The target was the PTS sugar transporter subunit IIA from Bacillota.

Target sequence: MFNIKRKNKNEETIYSPAIGKVIPISEVNDAMFADKLLGDGVGIILEDDLLCSPCDGIISMIAVTKHAIGITSTIGAEIIIHVGLDTVNLNGKGFEVLVKENQKVKVGDPILKVDRVFMESKNIDLTTPMIVTNCLSFNVSIVQDKKKITYKDELLTILK

Starting nanobody, numbered sequentially: QVQLQESGGGLEQAGDSLRLSCAASGLTTSIYPIGWFRQAPGKEREFVAYIFLGTGSTYYTNSVKGRFTISRDNAKNTVYLQMNSLKPEDTAVYYCARHSGVPYFGNEAAVDYWGQGTQVTVSS

Backbone model:
Amino acid sequence: MFNIKRKNKNEETIYSPAIGKVIPISEVNDAMFADKLLGDGVGIILEDDLLCSPCDGIISMIAVTKHAIGITSTIGAEIIIHVGLDTVNLNGKGFEVLVKENQKVKVGDPILKVDRVFMESKNIDLTTPMIVTNCLSFNVSIVQDKKKITYKDELLTILK
Amino acid sequence: QVQLQESGGGLEQAGDSLRLSCAASGLTTSIYPIGWFRQAPGKEREFVAYIFLGTGSTYYTNSVKGRFTISRDNAKNTVYLQMNSLKPEDTAVYYCARHSGVPYFGNEAAVDYWGQGTQVTVSS
């Protein structure tokens, strides 16, 4: 269990789902993410195979191609973690889903494994957007006090 | 269970307008984009438009920009495709779709629910 901040009824911290480097969402090399069509967030360049839940909540979506997982946080933020770019085309290869839809999760619970060696052998861009898709319902603030991140690092603060 | 049901197809003349509806039931989250694909005779099914339910953002294939408008009515759980300035090239079966990721142009991977399709025919 991570040490996490005490919850406010109206505020929630969203942690890094991965070990890696954080970049602004505008620098993700896919216009649908960079132009915030899905919502606001950050990009993460993965440096480890394991992704963990960024918040307490419920698993609300697992893509049929296993490249993306959605979590609804305790205050109702809807978060998508989209592993890599164009990874829908792998049709599930290189992904191992560790959770089920409607499963309750806590910050740091394992959710997905990504075979980065396989992905690198296919020249896959592993930039991984983490997006709050209902960002118009919240005040989303990006917490970027360092570029290298692990599961204990805060990435977003959301406020009702 | 997610279900998508299209309506509103028909026969129109070039230059006319037509509105398609997609009644969606069973949606529990705003994560999934909802949109339209079409398949002309002898061609592969192609992306037309998406709406991102959480932001209201829209995205269109180039051949329909400025002519087609996708919209939603959340109270009715319905997504619309308003098709203006119809051309014979718009003749196709139009499918409503829910996508479990970022839609990729010309690609139906990660579509997890399809409607049954509605025919649109545009004559000269």

All structures and outcomes described here were predicted by computation, and none was measured.

## Mutant 1

S to Y at position 30, with Y to S at position 59, ranked worse than the starting nanobody, the initial template. In CDR1, Y30 kept the backbone hydrogen bond to target E78 but lost the one from serine's hydroxyl. Position 59 gave up a marginal contact with target L37.

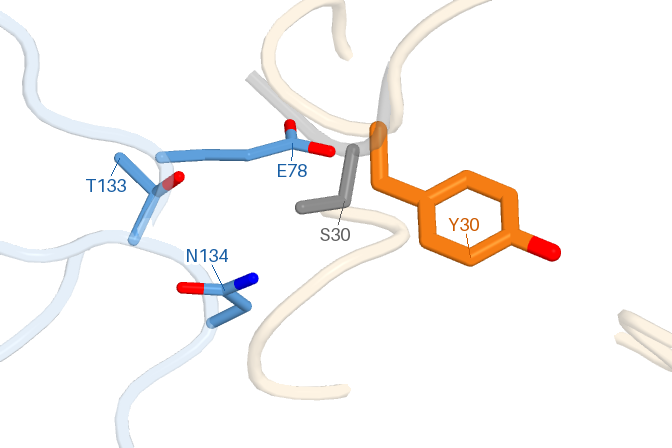
S to Y at position 30 (old side chain gray, new orange), with target E78, T133 and N134 in blue. Only one of the repeated predictions is pictured each time, with dashes for its possible hydrogen bonds; the description keeps to bonds found in a majority of the models.

## Mutant 2

A to W at position 109 and V to Y at position 111 gave a large predicted loss. In CDR3, A109 had grazed target V88, and V111 had made no stable contact. The mutant could not be placed reliably, leaving the cause unresolved.

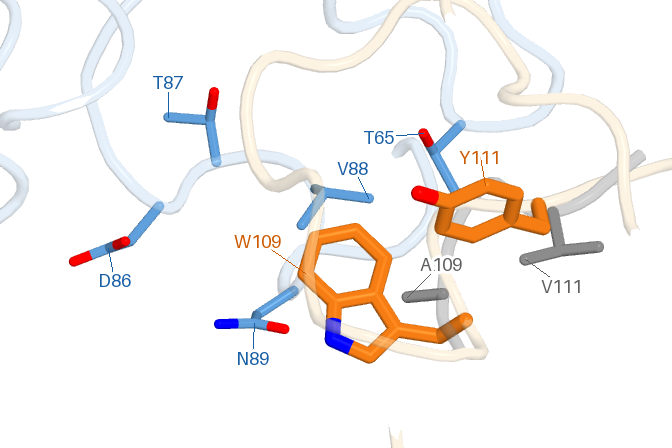
W109 and Y111 overlaid on the template's pose, near target T65, V88 and N89.

## Mutant 3

Y to R at position 59, with Y to D at position 104, was predicted to impair binding. Y104 had rested against target D86 and V88 and hydrogen-bonded to the D86 backbone, whereas the shorter aspartate only brushed V88. Closer contact between R59 and target L37 did not compensate.

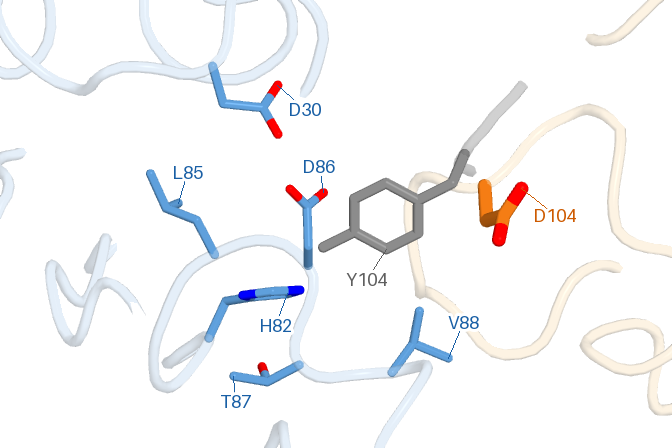
Y to D at position 104, with target H82, D86 and V88.

## Mutant 4

T to S at position 29 and A to D at position 110 were predicted to be tolerated, without displacing the template. Position 29 lost its hydrogen bond to target E78, while D110 formed new ones to T65 and the V64 backbone of the target. The effects may have cancelled.

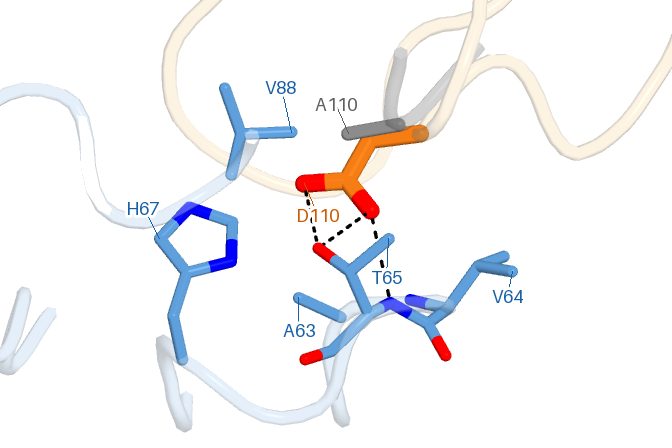
A to D at position 110, with target V64 and T65.

## Mutant 5

T to D at position 55, with S to R at position 100, ranked far worse. T55 had hydrogen-bonded to the target's L37 backbone, and S100 had lain near target M61, A63 and V64. Charges may suit these nonpolar surroundings poorly, but no reliable pose emerged to confirm this.

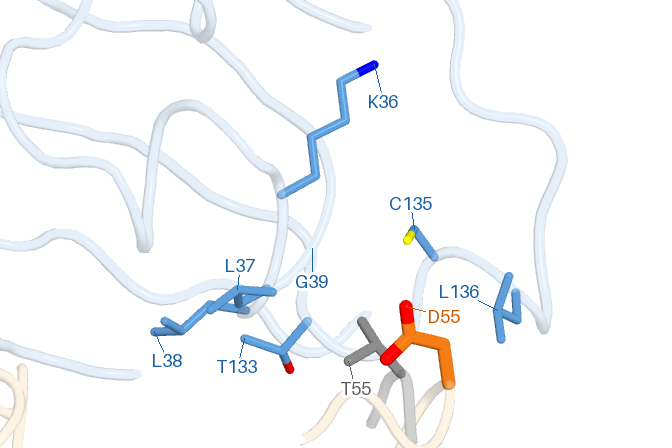
T to D at position 55, overlaid on the template's pose near target L37 and L38.

## Mutant 6

With T to L at position 29 and F to W at position 52, the modelled interface deteriorated. Leucine could not reproduce threonine's hydrogen bond to target E78. In CDR2, the larger W52 ring retained target L38 but exchanged M32 and L37 for I80 and T133.

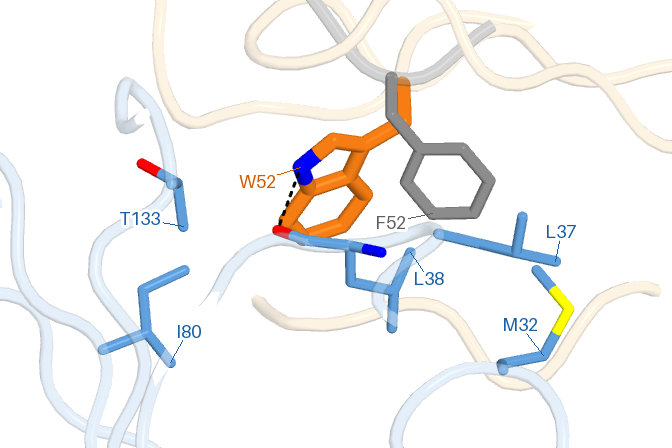
F to W at position 52, with target L38, I80 and T133.

## Mutant 7

Y to I at position 32 and D to S at position 112 left the ranking about level and were not retained. Isoleucine met target M61 as tyrosine had, suggesting that a ring was unnecessary. Position 112 lost only a faint contact with target V64.

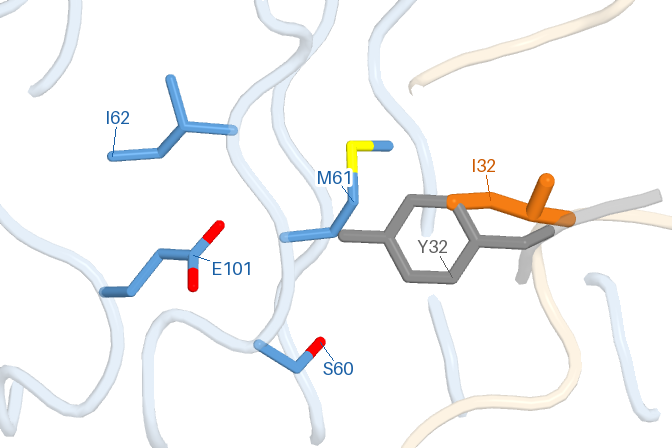
Y to I at position 32, with target S60 and M61.

## Mutant 8

T to Y at position 29 and I to F at position 31 produced a predicted gain, and this mutant became the template. F31 kept isoleucine's contacts with target M61, G70 and E78 and added S60, I71, I79 and I80, probably covering these strands more fully. Y29 traded a hydrogen bond to target E78 for packing against S60 and E78. Between them, binder S30 gained hydrogen bonds to target T133 and the N134 backbone.

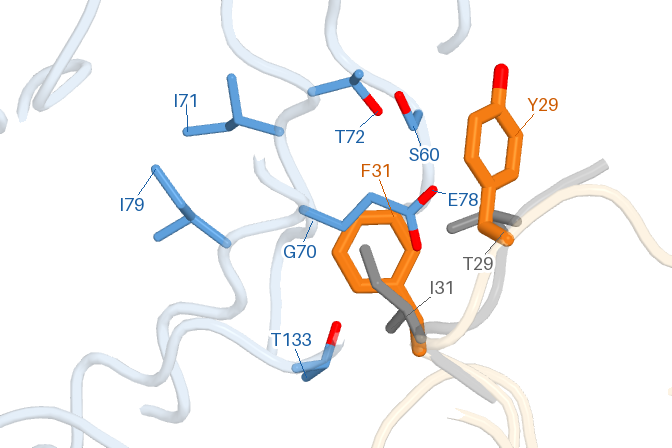
The new Y29 and F31, with target S60, G70 and E78.

## Mutant 9

S to N at position 30, with S to G at position 100, was predicted to be damaging. N30 held target E78 but lost T133 and N134. In this template, S100 lay against target A63 and hydrogen-bonded to the V64 backbone, a bond that glycine did not preserve.

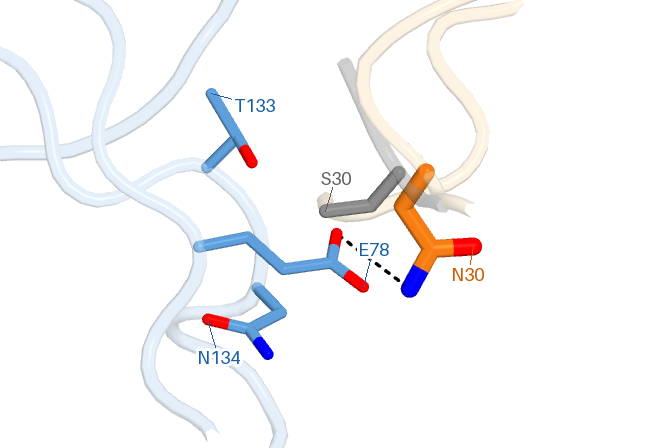
S to N at position 30, with target E78, T133 and N134.

## Mutant 10

Y to S at position 32 and V to W at position 102 ranked far worse. Serine no longer reached target M61, and W102 kept target H82 but lost M32. Binder S30 also parted from target T133, suggesting a wider disturbance.

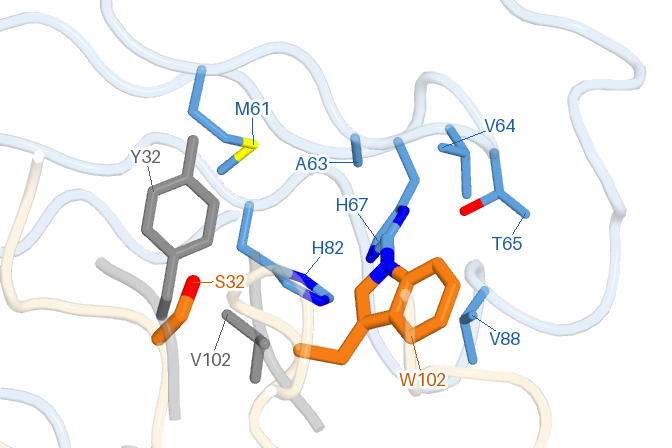
The new S32 and W102, with target M61, H67 and H82.

## Mutant 11

After F to N at position 31 and Y to H at position 32, the modelled interface deteriorated sharply. H32 still met target M61, but the small, polar N31 lost phenylalanine's broad packing, plausibly the main cause. Neighbouring S30 lost its hydrogen bonds to target E78 and T133.

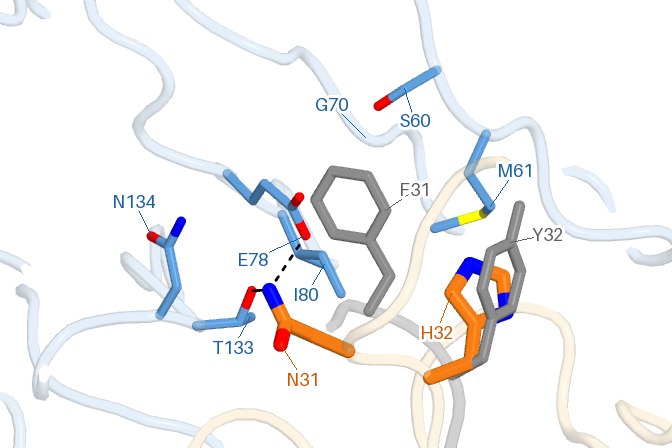
The new N31 and H32, with target M61, E78 and T133.

## Mutant 12

Y to N at position 29 and S to N at position 30 brought a predicted loss. N29 only skimmed target S60 and E78, where the ring had rested. Although polar, N30 reproduced none of serine's hydrogen bonds to target E78, T133 and N134.

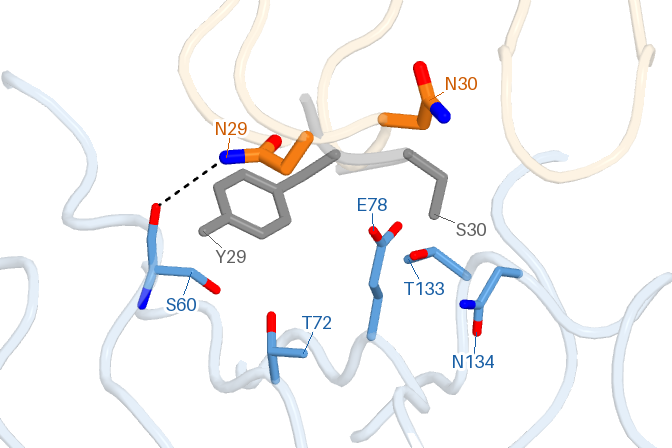
The new N29 and N30, with target S60, E78 and T133.

## Mutant 13

S to F at position 57 and Y to E at position 104 were predicted to improve binding, and both entered the template. F57 added hydrophobic contact with target M32 while keeping L37. Y104 had by now only grazed target D30, whereas E104 hydrogen-bonded to target H82 and met V88, despite the like charge of nearby D86. Its extra length may explain why glutamate formed a bond that aspartate had not, although the templates differed.

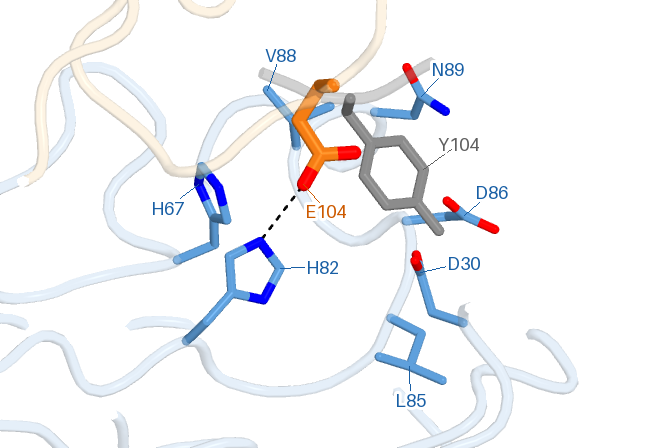
Y to E at position 104, with target H82, D86 and V88.

## Mutant 14

H to F at position 99, F to Y at position 105 and A to L at position 109 were together predicted to be advantageous and were carried forward. Y105 kept target M32 and, with its added hydroxyl, gained a hydrogen bond to target D30. L109 reached target V88 and N89, which alanine had not, and binder E104 gained bonds to the target's T87 and V88 backbone. F99, like histidine, made no stable contact, so its contribution was unclear.

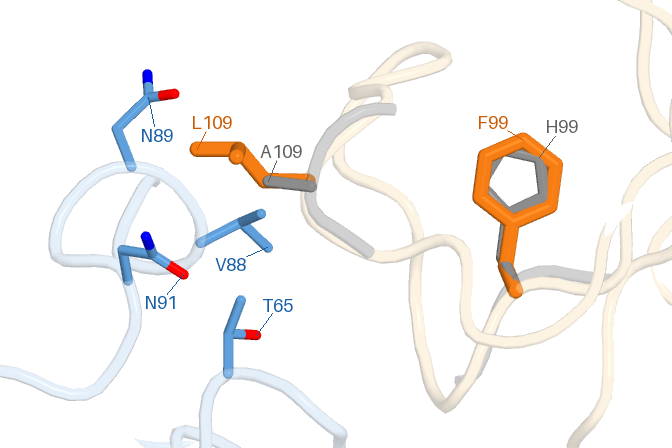
The new F99 and L109, with target V88 and N89.

## Mutant 15

Y to W at position 29, with S to I at position 100, was predicted to impair binding severely. W29 lost target S60 and E78. I100, lacking a hydroxyl, met target M61 instead of A63 and the V64 backbone. Binder E104 also lost its bonds to target T87 and V88.

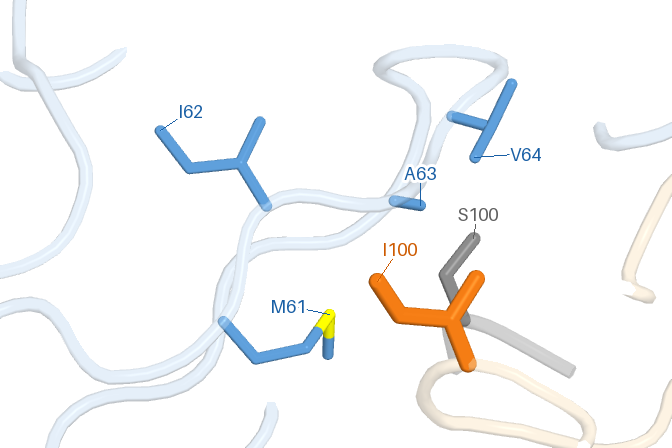
S to I at position 100, with target M61, A63 and V64.

## Mutant 16

F to E at position 57 and A to M at position 110 ranked far worse. E57 kept target L37 but lost M32 and L38, consistent with a charge fitting this hydrophobic patch poorly. M110 gained contact with target H67 and V88, but binder E104 lost its hydrogen bond to target H82.

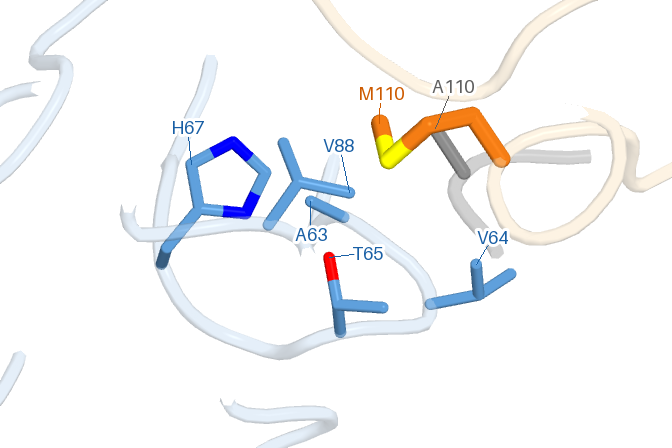
A to M at position 110, with target H67 and V88.

## Mutant 17

Y to F at position 29, T to S at position 55 and S to D at position 100 caused a large predicted loss. F29 left target S60 and E78, and binder S30 lost target T133. S55 kept its bond to the target's L37 backbone but no longer packed against that residue. D100 preserved serine's contacts, though its charge beside nonpolar target A63 and V64 may have been costly.

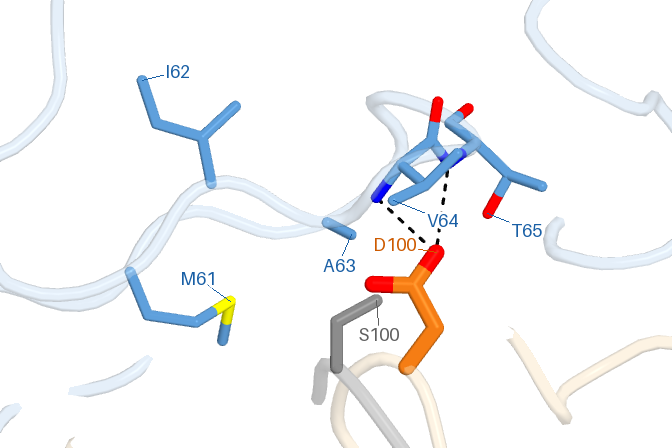
S to D at position 100, with target A63 and V64.

## Final design

Mutant 14 was the best design and ranked far better than the start, with a confidently predicted interface. It carried the new residues Y29, F31, F57, F99, E104, Y105 and L109.

Final sequence: QVQLQESGGGLEQAGDSLRLSCAASGLTYSFYPIGWFRQAPGKEREFVAYIFLGTGFTYYTNSVKGRFTISRDNAKNTVYLQMNSLKPEDTAVYYCARFSGVPEYGNELAVDYWGQGTQVTVSS

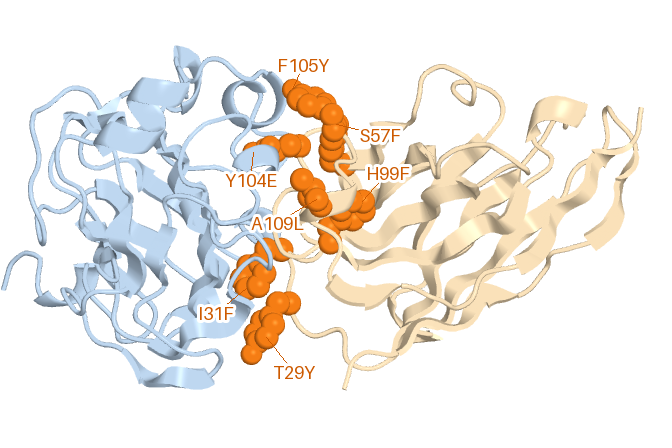
The final complex, with the target pale blue, the binder pale orange and the changed side chains as orange spheres.

Because changes always came in groups, preferences at single positions were inferred. In CDR1, the predictions favored tyrosine at 29 and phenylalanine at 31 over the target's strands, with serine at 30 bonding to target E78 and T133. Either tyrosine or isoleucine at 32 served against target M61. In CDR2, they favored F52, T55 and F57 around the hydrophobic target residues M32, L37 and L38.

In CDR3, they favored a small hydroxyl at 100, a compact valine at 102, glutamate at 104 reaching target H82, and tyrosine at 105 reaching target D30. Binder N107 and L109 supplied polar and hydrophobic contact at target V88 and N89. The predictions disfavored designs with tryptophan at 29, 52, 102 or 109, asparagine at 29 to 31, a charge at 55 or 57, or any tested replacement of the serines at 30 and 100.